Reading an antibody interface on a Citrobacter rodentium prophage protein

The surface this antibody covers runs along one helix of a prophage protein from Citrobacter rodentium, through a short loop and onto the start of the next helix. It offers nonpolar side chains, exposed backbone and a few charges. The binder is an Fv with a heavy chain (HC) and a light chain (LC), numbered sequentially along each. All structures and binding effects here come from computation, not experiment.

Target: MITPKEAEKRTREIVAEYISVCGCENPNHIRQVLIKLISMASHAIVATNGLDQAIYALHATSDHLRKLPPLYELEITEEGHVRIIGVSRH

Starting design: VH: QVQLLESGGKLVKPGGSLRLSCAASGFTIRLSQMIWIRQAPGKGLEWISYISQLEGKTIYADSLMGRFTISRDNAKNSLYLQMNSLRTEDTAVYYCARRNVGVDPEGLTPKVEVHWGQGTLVTVSS VL: DIVMTQSPLSLPVTPGEPASISCRSSQSLVNSDGDTLLEWYLQKPGQSPQLLIYLASNRASGVPDRFSGSGSGTDFTLKISRVEAEDAGVYYCMQTLEKPRTFGGGTKVEIK

This is the structural model for those sequences.
Amino acid sequence: MITPKEAEKRTREIVAEYISVCGCENPNHIRQVLIKLISMASHAIVATNGLDQAIYALHATSDHLRKLPPLYELEITEEGHVRIIGVSRH
Amino acid sequence: QVQLLESGGKLVKPGGSLRLSCAASGFTIRLSQMIWIRQAPGKGLEWISYISQLEGKTIYADSLMGRFTISRDNAKNSLYLQMNSLRTEDTAVYYCARRNVGVDPEGLTPKVEVHWGQGTLVTVSS
Amino acid sequence: DIVMTQSPLSLPVTPGEPASISCRSSQSLVNSDGDTLLEWYLQKPGQSPQLLIYLASNRASGVPDRFSGSGSGTDFTLKISRVEAEDAGVYYCMQTLEKPRTFGGGTKVEIK
């Protein structure tokens, strides 16, 4: 069984590949196609380990996200638009 | 490295036909949005045709009046533009372009890229 | 088709001074998600165009922070805070709300 670090690296590559074939028109489409990925992964957990395990995994993921620094820095312009002003590193 | 190389531009007479080619490398053309854009000498850019990834849905600028056909050959990793019933106003440099919207896997940061070829000149003249 | 109108047609600029380019669309470029679907391109002399700004205000990778895009609905502005010699060329806006896509007529920035 691969290590957690190896799994993270592999998953980052898979997520980037999935997005690249989805034909996104702009970055906000990335969110839409990733919601599908989250939904399908959760359904796979329901099928293999039951609903309670899927709900537990989603809660654990949510808790972990609250502890991460932002992936990139944003600002709101005078017109109310969101602009990317920096890229965070982890 | 992504590269796009257009070819096939030449002098043709009005009413003639011509096929342009765009050889792609560094990415799989079937998995990309591909575009033809033209620029008449001393004029601005004109978006002219598009083919979607996978399904290959095509869309054309209304100004073409059904005279042009975009296509691709996935085995040759190449994009084509078939131009028929050519007119003097079709004289332009023709660019092939690739649009990519994705993420960098290292940071999962959003990335919008547009890659252009160098262009190929089509001249329609008596 | 969505008509994109740029002004001015030509903009002579002294190095180190700011520049401002206007683009207007014939209809709102805001989609149902609230995204403003407008891009800016630069074509330097003798080169193919390059993307500068997407979604009205986001800089593409490698674009210096002296470039900024703004605007809402139908009125858009590209600003260069301090023009450099390498900024010379023709600037185009393009709507990305629908296909066929359409470019503005271009604004030629010349260094005096």

Residues marked HC or LC are the binder's, and the rest are the target's. Each mutant is built on the best design so far and compared with it.

What happens with HC Q33→E and HC V101→S? HC Q33 hydrogen-bonds to the backbone of C24, and HC V101, in CDR-H3, lies against C24, E25, N26, P27 and I30.

Result: The mutant is less likely to bind, by the model, and is dropped. It has no reliable placement. Serine offers less nonpolar surface and glutamate may repel E25, so either could be responsible.

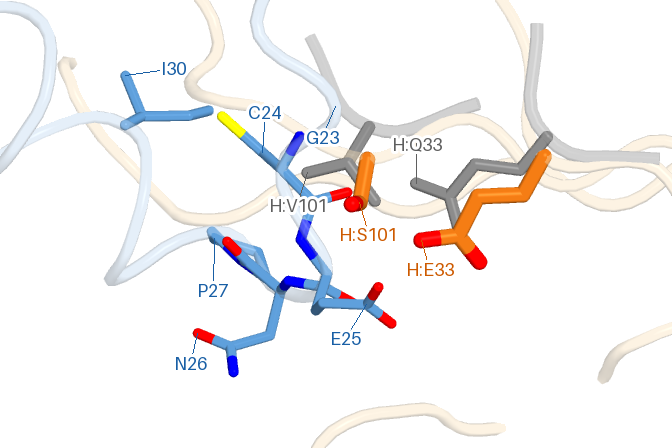
HC Q33→E and HC V101→S laid onto the earlier pose near C24, E25 and P27, with old side chains gray, new ones orange and target residues blue. Dashes in these pictures mark polar contacts in a single prediction; the discussion ignores those that don't recur across predictions.

What does HC V112→I do to a CDR-H3 residue that rests on P27?

Result: Predicted affinity is about level, and valine stays. Isoleucine makes no consistent contact, and HC P110 also leaves P27, suggesting that these contacts matter little.

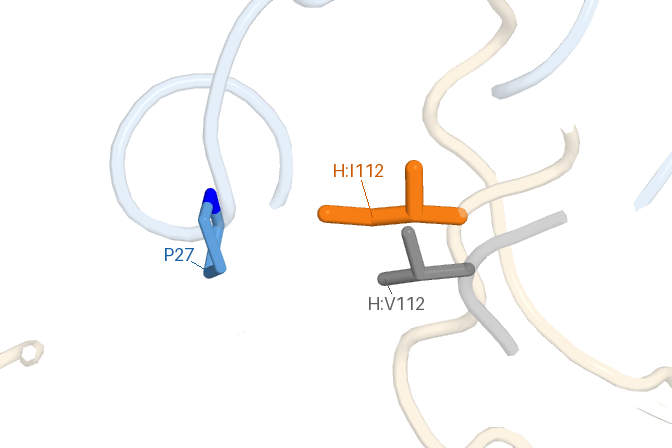
HC V112→I beside P27.

How do HC L31→I and HC Y50→W fare? The CDR-H1 leucine sits against V21, while the CDR-H2 tyrosine grazes E25.

Result: The pair scores about the same and is not kept. Isoleucine still meets V21, now joined by HC Q53, and tryptophan finds no lasting partner. Both changes broadly preserve side-chain character.

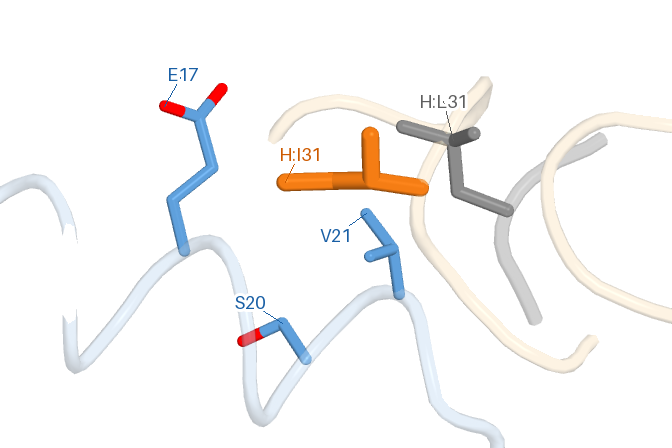
HC L31→I near E17, S20 and V21.

What follows from HC L108→R and HC T109→I in CDR-H3? HC L108 brushes R12 and V15, and HC T109 has no regular contact.

Result: The mutant is predicted to bind more weakly and is set aside. Its position on the target is uncertain. Arginine might repel R12, though the two changes cannot be separated.

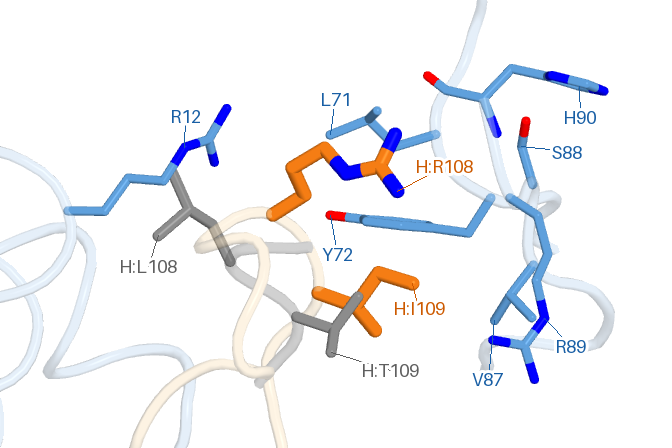
HC L108→R and HC T109→I with R12, L71, Y72 and V87.

Does HC E106→Q matter, where the CDR-H3 backbone hydrogen-bonds to R12?

Result: Predicted binding hardly moves, so glutamate remains. The bond survives, as suits a backbone interaction, and HC Q53 adds one to the backbone of G23. The negative charge appears dispensable.

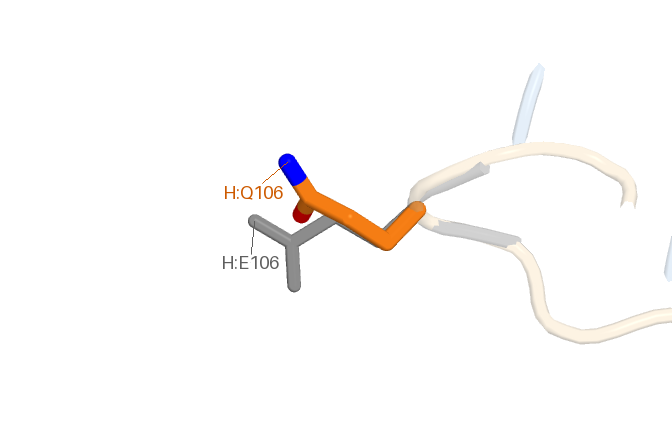
HC E106→Q, with no target residue close enough to be drawn.

What about HC P105→E with HC L108→E? The proline lies on A16, and the leucine lightly touches R12 and V15.

Result: This mutant scores below the best design so far and is discarded. The model cannot place it confidently. Acids may suit the nonpolar A16 and V15 poorly, and losing proline could loosen the loop.

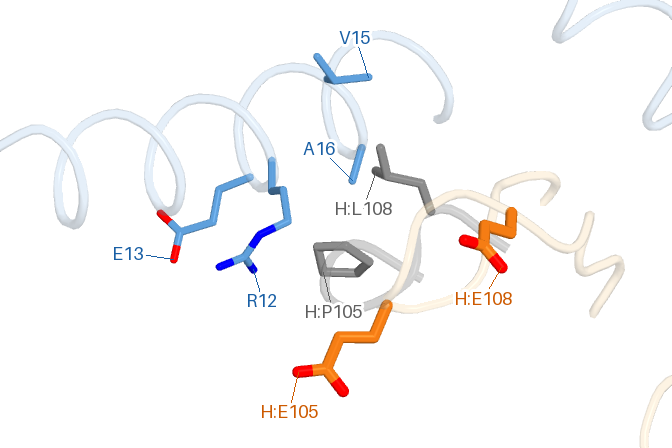
HC P105→E and HC L108→E near R12, E13, V15 and A16.

How does HC Q33→K compare with the glutamine that bonds to the backbone of C24?

Result: Predicted affinity is essentially unchanged, and the change is not adopted. Lysine bonds to the backbone of G23, lies against G23 and E25, and forms a salt bridge with E25. The cost of taking those charges out of water may cancel the gain.

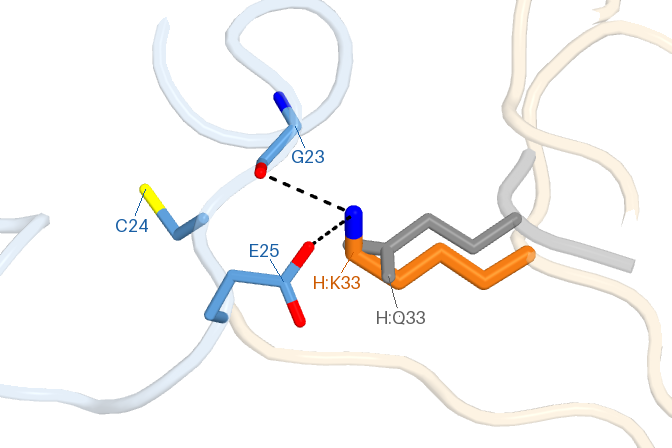
HC Q33→K with G23, C24 and E25.

What does HC T109→F do at a position with no regular target contact?

Result: The mutant is about as likely to bind, by the model, and threonine stays. The ring reaches V87, but this contact outside the main site seems to add little.

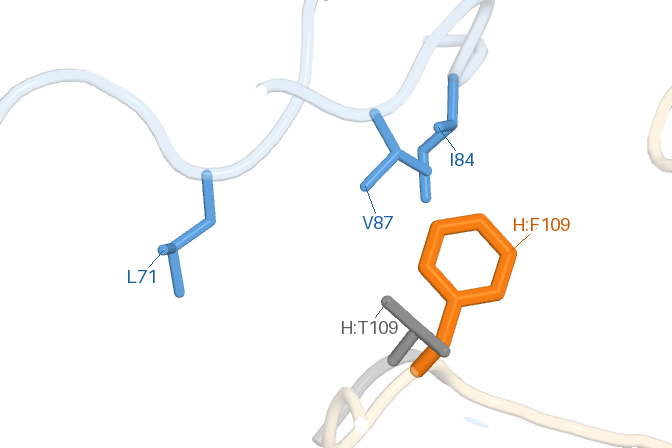
HC T109→F near L71, I84 and V87.

What comes of HC V101→F with LC K99→Y? The valine covers C24 through P27 and I30, and the CDR-L3 lysine forms a salt bridge with E25.

Result: Predicted affinity is higher, and this becomes the best design so far. Phenylalanine covers the same residues, while tyrosine lies against E25 and hydrogen-bonds to it. HC N100 gains a bond to S20 and HC Q53 one to the backbone of C22, though HC R99 loses its bond to the backbone of E25. The rings may fit the target loop more fully, but neither can be credited alone.

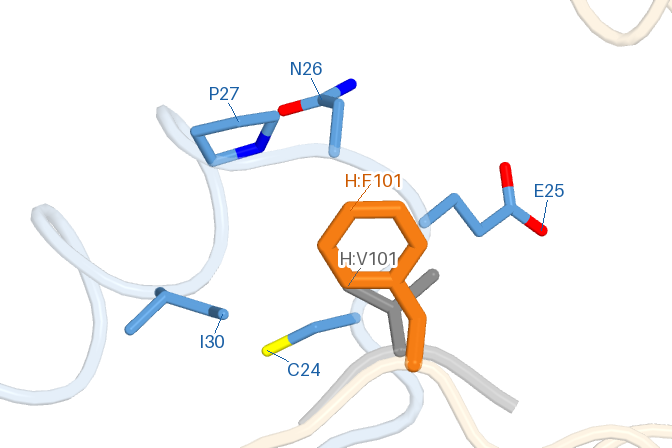
HC V101→F against C24, E25, N26, P27 and I30.

What is the effect of HC G102→P, where CDR-H3 just skims I19 and I30?

Result: The mutant is predicted to bind far more weakly, and glycine is retained. No dependable pose emerges. Proline restricts the backbone and adds bulk, probably where the loop needs to turn close to the target.

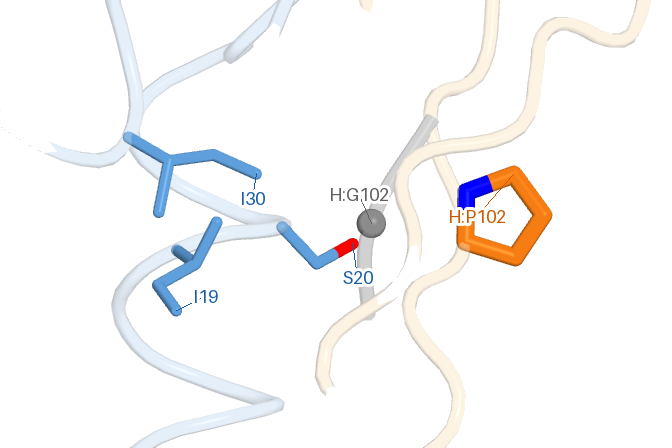
HC G102→P near I19, S20 and I30.

How does HC L31→N do alongside HC Y50→R? The leucine contacts V21, and the tyrosine only grazes E25.

Result: The mutant scores above the best design so far and replaces it. Asparagine still meets V21, and arginine forms a salt bridge with E25. HC Q53 moves its bond from the backbone of C22 to that of S20, and HC Q33 lets go of G23 and C24. The charge pairing may help, but its share is unknown.

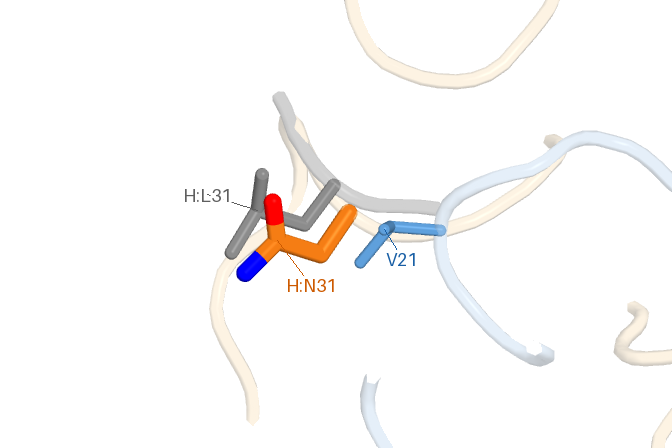
HC L31→N beside V21, with the old binder laid onto the new pose.

What does HC P110→L do, now that this CDR-H3 proline has no consistent contact?

Result: The mutant is predicted to bind more tightly and is carried forward. Leucine only brushes P27 and I30. Elsewhere, HC Q33 bonds to E25, HC N100 bonds to S20 and HC P105 reaches E13, while the HC R50 salt bridge disappears. Removing proline may let the loop settle differently, since leucine's own contacts explain little.

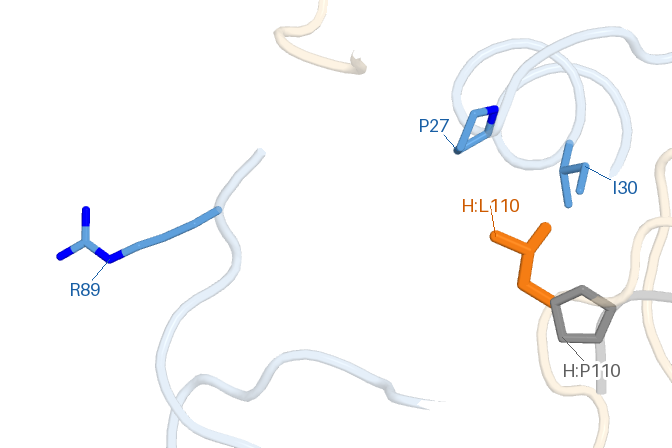
HC P110→L near P27, I30 and R89.

What happens with HC G102→K and HC V103→T? The glycine skims I19 and I30, and the valine sits on A16 and I19.

Result: Predicted affinity is much lower, and both changes are rejected. The binder takes a different pose, with lysine making no steady contact and threonine grazing L74, E75 and I76. As with proline, there may be no room at HC 102, and a hydroxyl at HC 103 may suit the nonpolar helix face poorly.

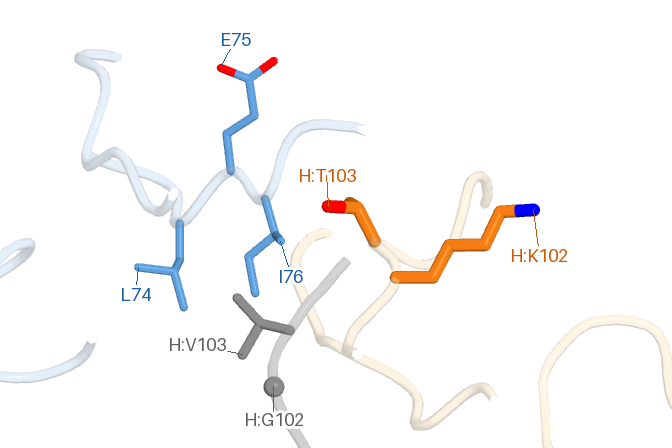
HC G102→K and HC V103→T with L74, E75 and I76, the old binder laid onto the new pose.

How do LC D33→G and LC L37→F fare in CDR-L1? The aspartate now touches and hydrogen-bonds to N28, and the leucine lightly meets E25 and N26.

Result: The mutant scores level with the best design so far and is not kept. The pose shifts, glycine loses N28, phenylalanine rests on N26, and the HC R50 salt bridge returns. Gains and losses may offset each other.

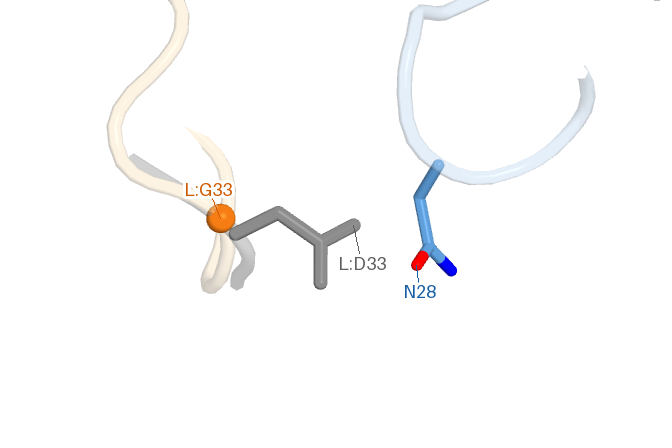
LC D33→G beside N28.

What about HC F101→Y with LC D33→A? The phenylalanine covers C24 through P27 and I30, and the aspartate bonds to N28.

Result: This mutant is less likely to bind, by the model, and is dropped. Tyrosine keeps the same partners, alanine touches N28 without bonding, and HC P105 leaves E13. LC D35 and LC L37 gain contacts. The previous mutant tolerated losing the aspartate, which casts suspicion on tyrosine's added hydroxyl without proving it the cause.

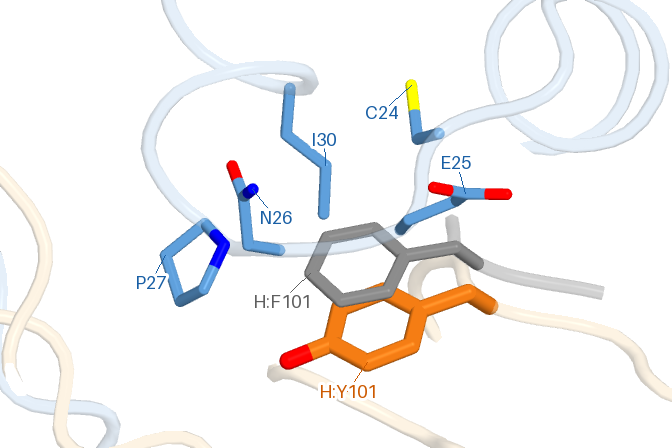
HC F101→Y against C24, E25, N26, P27 and I30.

What does HC L108→Y do, with the leucine now seated on R12 and V15?

Result: The mutant is predicted to bind much more weakly, so leucine stays. Tyrosine touches the same residues, but HC P105 loses E13 and HC E106 loses its backbone bond to R12. The larger ring probably pushes the neighbouring loop off the helix.

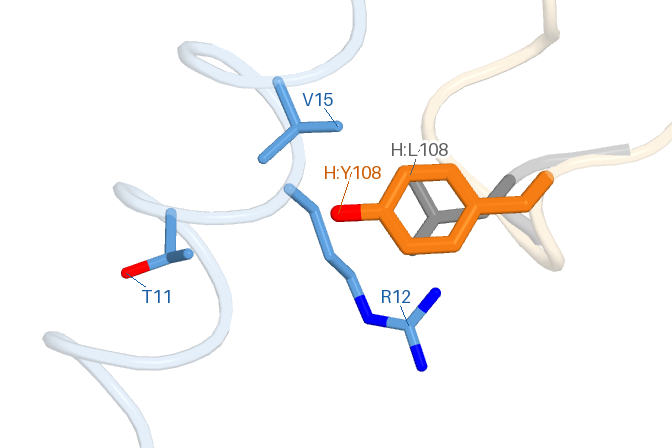
HC L108→Y near T11, R12 and V15.

The best design overall carries HC L31→N, HC Y50→R, HC V101→F, HC P110→L and LC K99→Y. It scores far above the start, and its interface is predicted with confidence.

Final design: VH: QVQLLESGGKLVKPGGSLRLSCAASGFTIRNSQMIWIRQAPGKGLEWISRISQLEGKTIYADSLMGRFTISRDNAKNSLYLQMNSLRTEDTAVYYCARRNFGVDPEGLTLKVEVHWGQGTLVTVSS VL: DIVMTQSPLSLPVTPGEPASISCRSSQSLVNSDGDTLLEWYLQKPGQSPQLLIYLASNRASGVPDRFSGSGSGTDFTLKISRVEAEDAGVYYCMQTLEYPRTFGGGTKVEIK

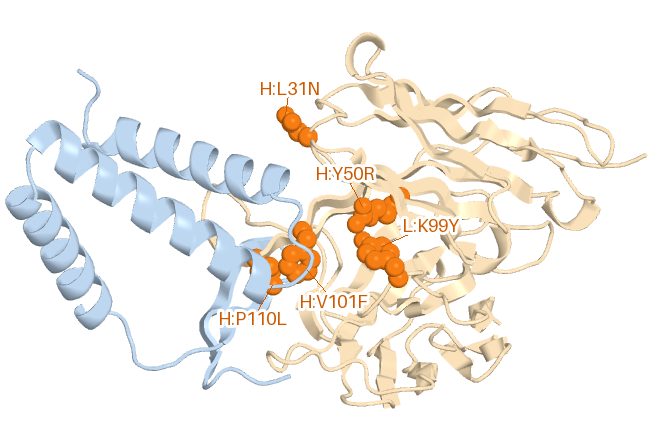
The final complex, with the target pale blue, the binder pale orange and side chains that differ from the start as orange spheres.

On this target, the predictions favor a mostly nonpolar CDR-H3 spanning helix and loop. HC F101 covers C24 through P27 and I30, HC V103 and HC P105 sit on A16, and HC L108 fits against R12 and V15. They also favor glycine at HC 102 and leucine over proline at HC 110. Around E25, the favored design supplies hydrogen bonds from HC Q33 and LC Y99 and a salt bridge from LC R101, while HC Q53 and HC N100 bond to S20.

The predictions argue against proline at HC 102 and tyrosine at HC 108, each tested alone. Evidence from paired changes also counsels against polar replacements at HC 101 and HC 103, lysine at HC 102, and charges at HC 105 and HC 108. An extra salt bridge or outlying contact does not by itself raise predicted affinity, and a close fit of CDR-H3 appears to matter more.